The binder covered one flank of an acylphosphatase from Denitrovibrio, where a helix lies beside a β-strand. Both elements mix acidic side chains with nonpolar ones, and the strand also offers backbone groups for hydrogen bonding. The binder was a nanobody (VHH) of 124 residues, numbered here sequentially along the chain. All structures were modelled, and whether a mutation strengthened, weakened or maintained binding was decided by computation rather than measurement.

Target sequence: MNRLHAVVYGRVQGVGYRAVVQKRAATLGVCGYVRNMPDGTVEIVAEGTEQVLIDLIDIANEGSGWCSVEKIDVAYSAAEGNLEDFSIAY

Starting nanobody sequence: QVQLVESGGGLVQAGGSLRLSCAASGRTESLYLMGWFRQAPGKEREFVAAINVRRDVRYYADSVKGRFTISRDNAKNTVYLQMNSLKPEDTAVYYCAANINSKYFGTPEDYDYWGQGTQVTVSS

The predicted pose of the binder on its target:
């Protein structure tokens, strides 16, 4: 089990991005959250198998037609085991 | 069929910076990830950073997040590792690695091609 901390850059706030990510991530069985950051980026924190986390990054990079993802920076580490079902956080 | 050549290693004081380069040559059109591993004496190679050469998705070991930045010059098939705020525990041989058509990045077994390594020594 691994932990992923991603920062998503682009036109990703105010365009329904978090909702799309949460909806699709819920089908993966991943624990964690997605939230807007004050600097205009979106933060994703998640725990799961490497395969599930890579699938989550694919979802994050695809977004939706209203979003424009320019870059994703991902930190990768061992799982801490303290996250709940994937949700939008504030 | 792909050759990787690292450069930019050396001796630096703690708190200093270095920039590593990795130039890829040969049949590079099928590469998917390029990245960096490091190996300190008596330890296994450990993941440092990787970049998807087709998208701008960058992966970092948590121990280097915020201090190291991976980037790519698409025109030159060259990947860079900018290492800032260096610590003695960053001392290691740094290896460039690349893979073909695999999205897995976290272990040496995920990579098909390797450079010769470049020494980075951080003194206190």
């Amino acid at each position: 089990m691994n932990r992923l901390h991603a920062v998503v850059y682009g036109r990703v706030q105010g365009v329904g991005y978090r909702a799309v990510v949460q909806k699709r991530a819920a089908t993966l069985g991943v624990c964690g959250y997605v939230r807007n950051m004050p600097d205009g980026t979106v933060e994703i924190v998640a725990e799961g198998t490497e395969q599930v986390l890579i699938d989550l990054i694919d979802i994050a990079n695809e977004g939706s037609g209203w979003c424009s993802v320019e870059k994703i920076d991902v930190a990768y580490s061992a799982a801490e085991g303290n996250l709940e079902d994937f949700s939008i956080a504030y | 069929q792909v050759q990787l050549v690292e450069s930019g290693g050396g001796l630096v004081q703690a708190g200093g910076s270095l920039r590593l380069s990795c130039a890829a040559s040969g049949r590079t059109e099928s590469l998917y990830l390029m990245g960096w591993f490091r190996q300190a004496p008596g330890k296994e190679r450990e993941f440092v950073a990787a970049i998807n050469v087709r998208r701008d998705v960058r992966y970092y070991a948590d121990s280097v997040k915020g201090r190291f930045t991976i980037s790519r010059d698409n025109a030159k098939n060259t990947v860079y590792l900018q290492m800032n705020s260096l610590k003695p525990e960053d001392t290691a041989v740094y290896y460039c690695a690349a893979n073909i058509n695999s999205k897995y990045f976290g272990t040496p077994e995920d990579y098909d091609y390797w450079g010769q390594g470049t020494q980075v020594t951080v003194s206190s």

On the target, the helix presented E50, Q51, I54, I57, D58 and N61, and the strand ran from E70 to S77. In the starting model, the nanobody's CDR2 and adjoining framework lay along that strand, with D56, R58, Y60 and D62 making backbone hydrogen bonds to target I72, V74 and Y76. CDR3 rested on the helix through K103, Y104 and F105. Each design was built on, and compared with, the best sequence up to that point, called the parent sequence.

The F105V variant was set against the parent sequence, and its predicted binding was far inferior. In CDR3, F105 had packed against target I54 and Y76, spanning helix and strand. With valine, the complex could not be modelled with confidence, so no new contacts could be assigned. A short, branched side chain probably could not fill the space occupied by the ring.

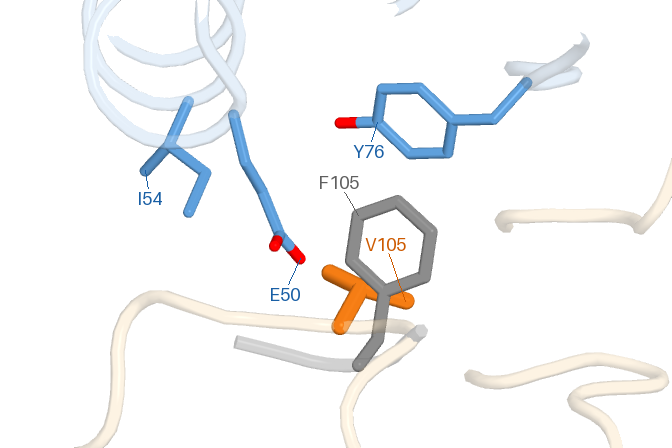
F105V near target E50, I54 and Y76, with the old side chain in gray, the new one in orange and the target's residues in blue. Here and below, any dashes link polar atoms that lie close in one sampled model; the text counts only contacts that most of the models share.

With R55G, the nanobody likely ranked above the parent sequence as a binder. The CDR2 arginine had formed a salt bridge with target D58, whereas glycine made no persistent contact. Elsewhere, binder R58 gained a salt bridge with target D73 and Y104 a hydrogen bond to target Q51, while D56 stopped packing against target K71. Glycine may have let the loop settle more comfortably, and the lost ion pair may have been worth little, since binder K103 also paired with D58. R55G was carried forward.

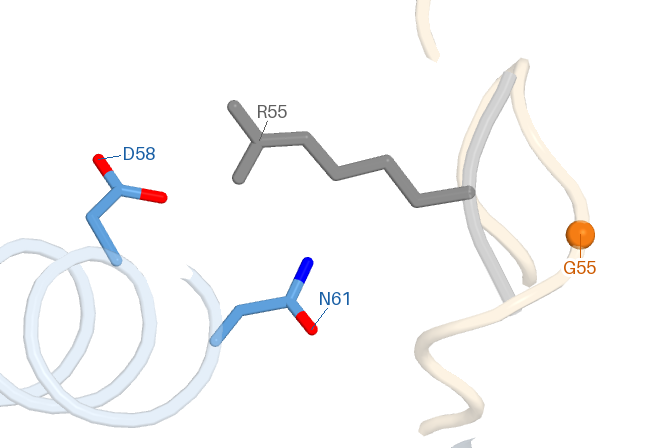
R55G, shown with target D58 and N61.

When D56N was put into the binder, predicted affinity rose sharply. The aspartate in CDR2 had made a backbone hydrogen bond with target I72. Asparagine kept it and added a hydrogen bond to target N61 on the helix. The two side chains are nearly the same size, but the amide can donate hydrogen bonds and brings no negative charge to an acidic surface, and either property could have helped. D56N joined the parent sequence.

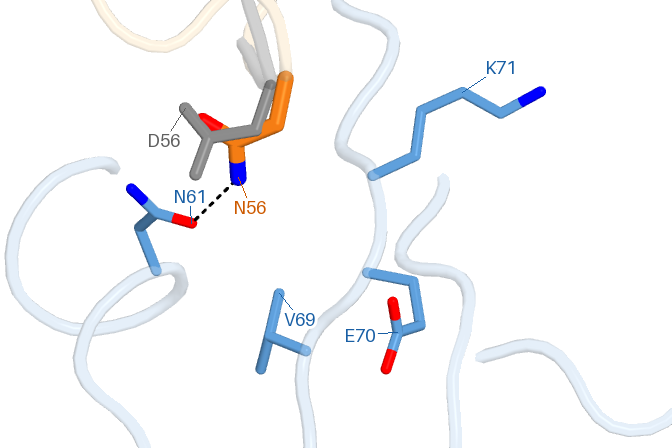
D56N beside target N61, V69, E70 and K71.

When R58K was introduced, modelled binding declined. The arginine, also in CDR2, had formed a salt bridge with target D73 while lying near the like charge of target K71. Lysine did neither, though the backbone bonds to target I72 and V74 remained. Farther away, Y104 lost its packing on target I54, while T107 gained a hydrogen bond to target E50 and D62 packed on target S77. These mixed shifts gave no clear cause for the decline, and arginine was retained.

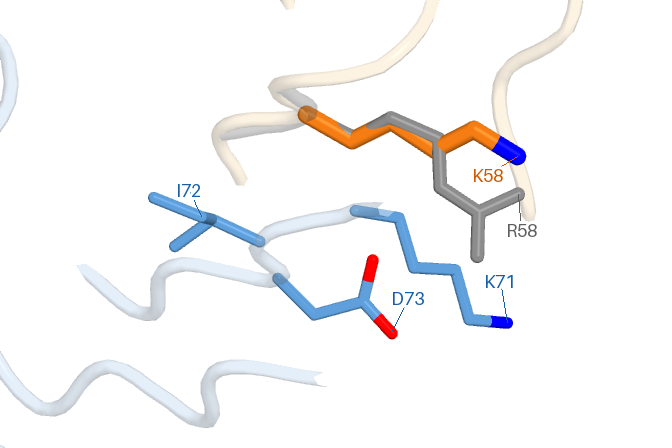
R58K with target K71, I72 and D73.

Set against the parent sequence, R58Y was indistinguishable in predicted binding. Tyrosine gave up the salt bridge with target D73 but packed against K71, and the backbone bonds persisted. The ion pair thus appeared dispensable, perhaps because the nearby positive charge had offset its benefit. The parent sequence was unchanged.

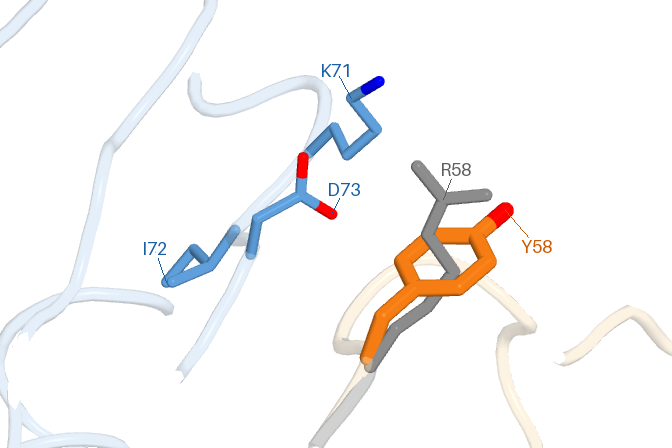
R58Y with target K71, I72 and D73.

With R54H+V57Q, the nanobody likely ranked below the parent sequence. In CDR2, R54 had only grazed target N61 and V69, and histidine made no lasting contact. Binder V57 had packed on target N61 and I72; glutamine instead hydrogen-bonded to N61, while binder N56 lost its own bond to that residue. Trading nonpolar packing for a competing amide was a plausible cause, although the two mutations could not be separated. Neither was kept.

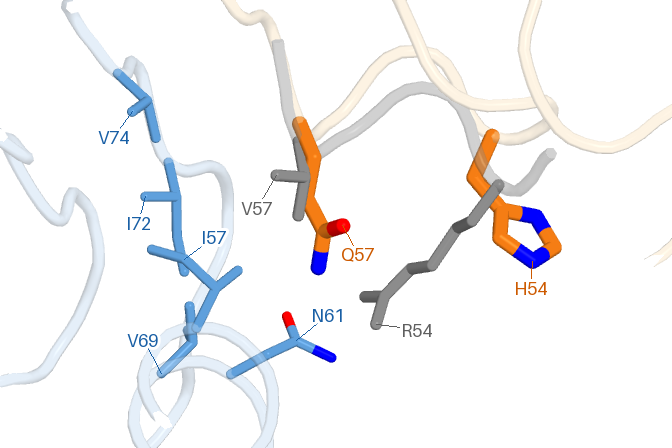
R54H+V57Q, shown with target I57, N61, V69, I72 and V74.

Putting N56G into the binder lowered its predicted affinity. Glycine preserved the backbone bond with target I72 but had no side chain to reach N61, and binder F105 also lost a backbone hydrogen bond to target E50. Since both aspartate and glycine fared worse than asparagine, the amide itself seemed to contribute, beyond simply removing a charge. Asparagine stayed.

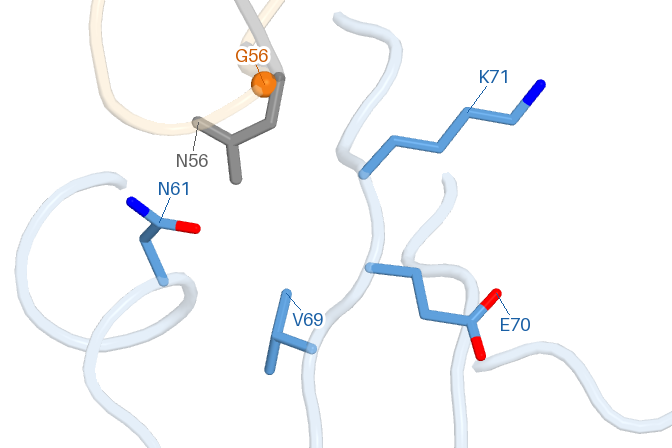
N56G beside target N61, V69, E70 and K71.

When R58G was introduced, computed binding held about steady. The salt bridge with target D73 disappeared with the side chain, yet the backbone bonds to I72 and V74 survived, and binder Y60 now packed on D73. Position 58 apparently served mainly through its backbone. With nothing gained, the mutation was not adopted.

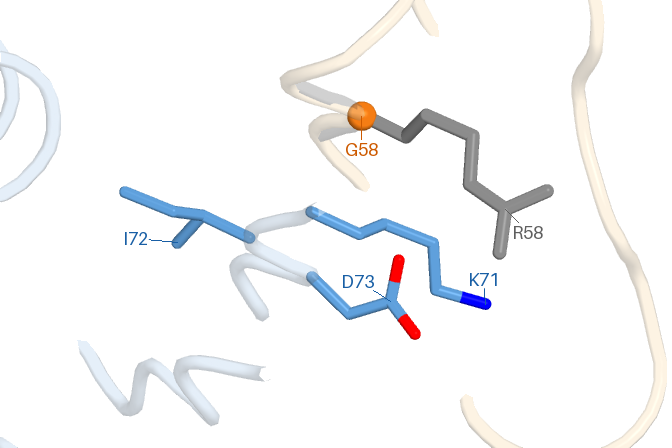
R58G with target K71, I72 and D73.

The R58F variant, compared with the parent sequence, showed much the same predicted binding. Like tyrosine, phenylalanine packed on target K71 in place of pairing with D73 and left the backbone bonds intact. An aromatic ring can lie along the hydrocarbon portion of a lysine, but here this brought no net advantage, and arginine remained.

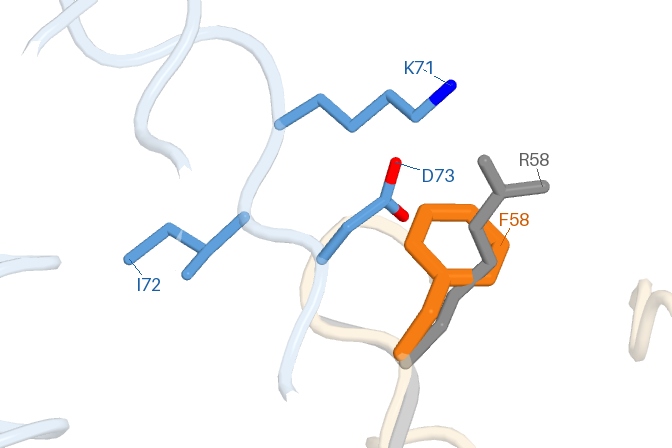
R58F with target K71, I72 and D73.

With R58N, the nanobody likely ranked alongside the parent sequence. Asparagine replaced the salt bridge to target D73 with a hydrogen bond and again maintained the backbone pairing. Binder Y60 packed on D73, and K65 gained a hydrogen bond to target H5. The parent sequence stood. Such tolerance of small, polar and aromatic residues left the poorer result with lysine unexplained.

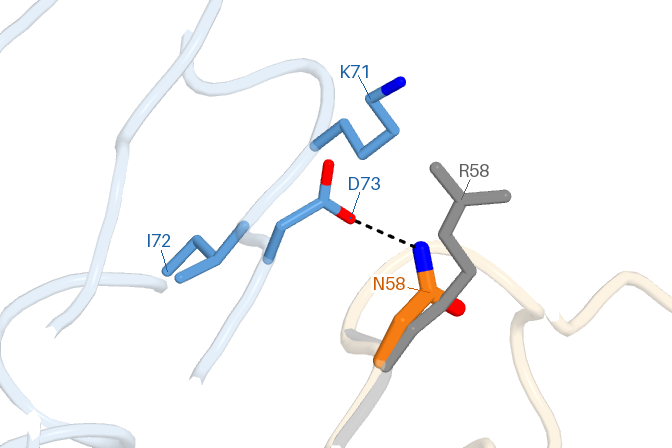
R58N with target K71, I72 and D73.

When V57I+G106S was put into the binder, predicted affinity rose. Valine had packed on target N61 and I72, and the slightly larger isoleucine packed on N61 and the target's own I57. In CDR3, serine kept the backbone hydrogen bond that glycine had made to target E50, added another hydrogen bond to that glutamate, and packed on target Y76. A better nonpolar fit and a hydroxyl beside a carboxylate were both plausible benefits, so neither mutation could take sole credit. Both were carried forward.

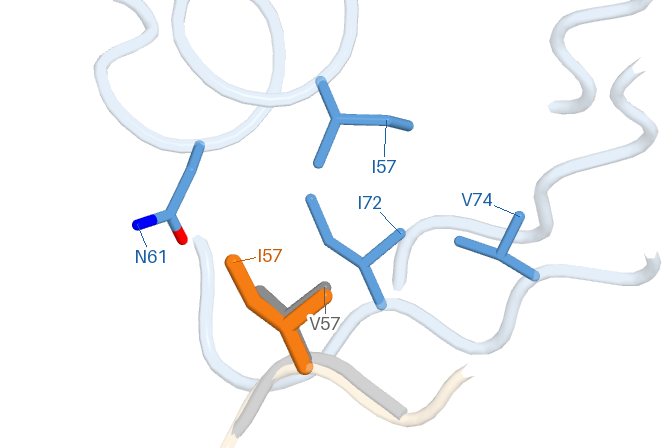
V57I, shown with target I57, N61, I72 and V74.

On introduction of K103F, modelled binding declined steeply. The CDR3 lysine had packed on target I54 and formed a salt bridge with D58. Phenylalanine packed on Q51 and I54 but could not pair with the aspartate. Lysine probably suited this spot because it offers both a nonpolar stem and a charged tip, and its ion pair may have mattered all the more with binder R55 gone. It was retained.

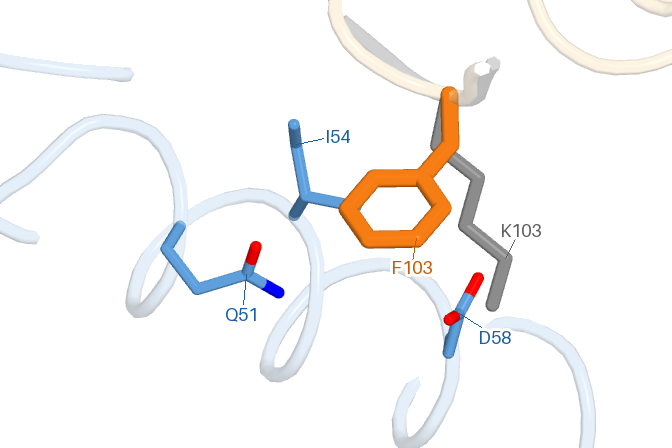
K103F against target Q51, I54 and D58.

The I57F+Y104L variant was weighed against the parent sequence and predicted to bind far less well. Phenylalanine added target I72 to the isoleucine's contacts with target I57 and N61, but neighboring binder N56 lost its hydrogen bond to N61. In CDR3, leucine still packed on target E50 and I54 but lost the tyrosine's contact with Q51. Crowding in CDR2, poorer coverage of the helix, or both could have been responsible. The pair was discarded.

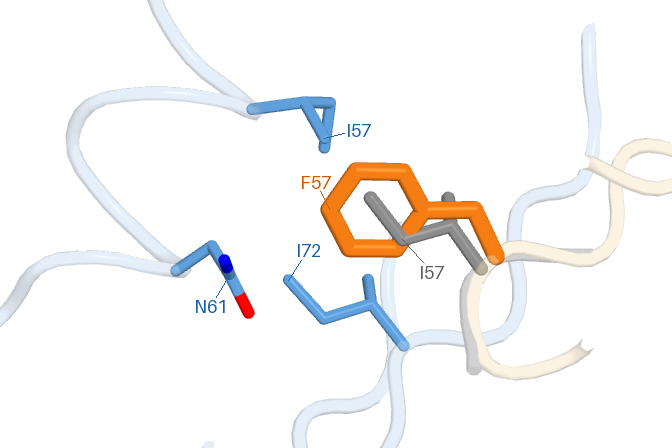
I57F, shown with target I57, N61 and I72.

With Y59T+F105L, the nanobody likely ranked far below the parent sequence. In CDR2, threonine kept the tyrosine's packing on target V74 and also touched Y76. Leucine at 105 held the backbone bond to target E50 but lost the packing on I54 and Y76, and binder K103 and Y104 both came away from I54. This loosening of CDR3 agreed with the earlier valine result, though a cost from Y59T could not be excluded. Neither mutation was kept.

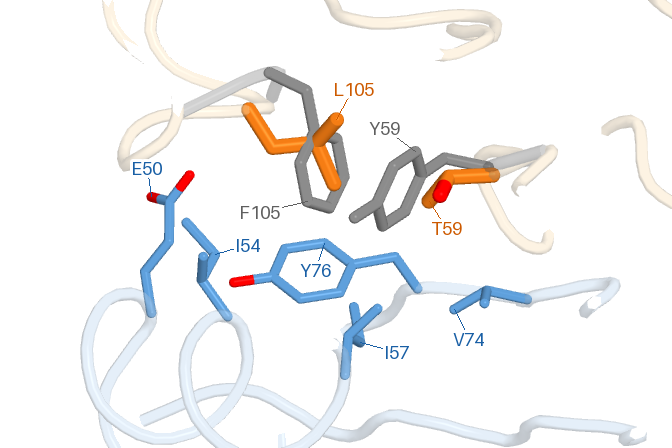
Y59T+F105L, shown with target E50, I54, I57, V74 and Y76.

Putting F105P into the binder caused a large fall in predicted affinity. Proline still touched target Y76, but it lost I54 and, having no backbone NH, could not donate a hydrogen bond to E50. Binder Y60 and D62 also lost their backbone bonds with Y76, and new contacts elsewhere did not compensate. The phenylalanine, which stayed, thus seemed to support the strand pairing as well as the hold on the helix.

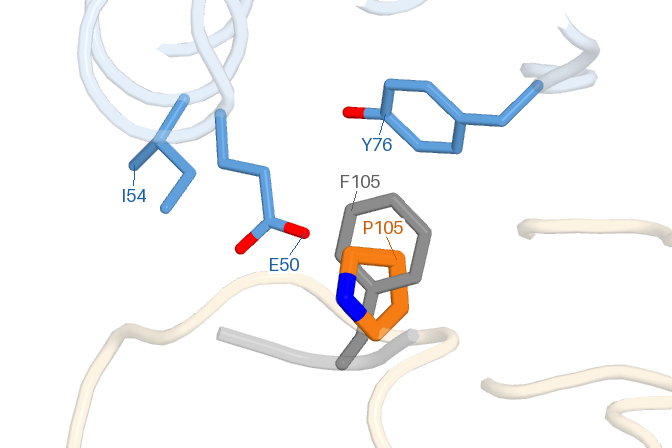
F105P near target E50, I54 and Y76.

When I57A was introduced into the parent sequence, computed binding weakened greatly. The binder's isoleucine had packed on target I57 and N61, whereas alanine only brushed target I57 and I72. Binder Y59 came to pack on target I57, but Y104 lost its contact with I54. A methyl group was probably too small to fill the space between helix and strand, and isoleucine was kept.

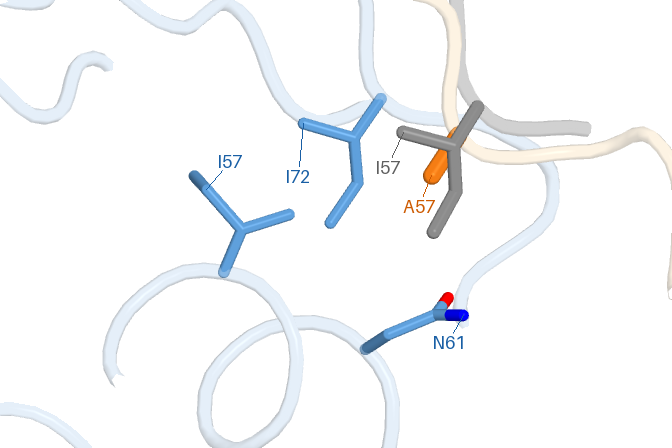
I57A, shown with target I57, N61 and I72.

The best design overall was R55G+D56N+V57I+G106S. It was predicted to bind far better than the starting nanobody, and its interface was modelled with confidence.

Final nanobody sequence: QVQLVESGGGLVQAGGSLRLSCAASGRTESLYLMGWFRQAPGKEREFVAAINVRGNIRYYADSVKGRFTISRDNAKNTVYLQMNSLKPEDTAVYYCAANINSKYFSTPEDYDYWGQGTQVTVSS

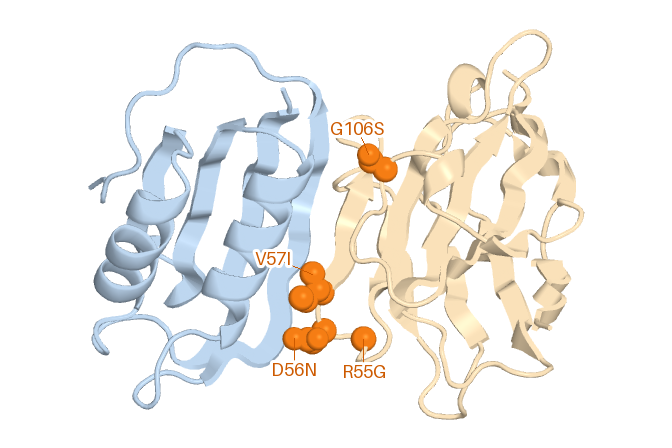
The whole final complex, with the target in pale blue, the binder in pale orange and the side chains that differ from the start as orange spheres.

For this target, the predictions favored a binder that paired its backbone with the strand at I72, V74 and Y76, through binder positions 56, 58, 60 and 62, while fitting side chains against the helix. In CDR2, they favored glycine over arginine at 55, an amide at 56 to hydrogen-bond with target N61, and a medium-sized, branched nonpolar residue at 57. Position 58 accepted varied side chains, with lysine the exception among those tried. In CDR3, they favored lysine at 103 to pair with target D58 and phenylalanine at 105 to span target I54 and Y76. Tyrosine at 59 and 104 and serine at 106 belonged to the best design, but were tested only in combination with other changes. The predictions argued against a smaller or non-aromatic residue at 105, exchanging the charge at 103 for a ring, aspartate or glycine at 56, and alanine at 57, with less certain evidence against a polar or bulky residue there.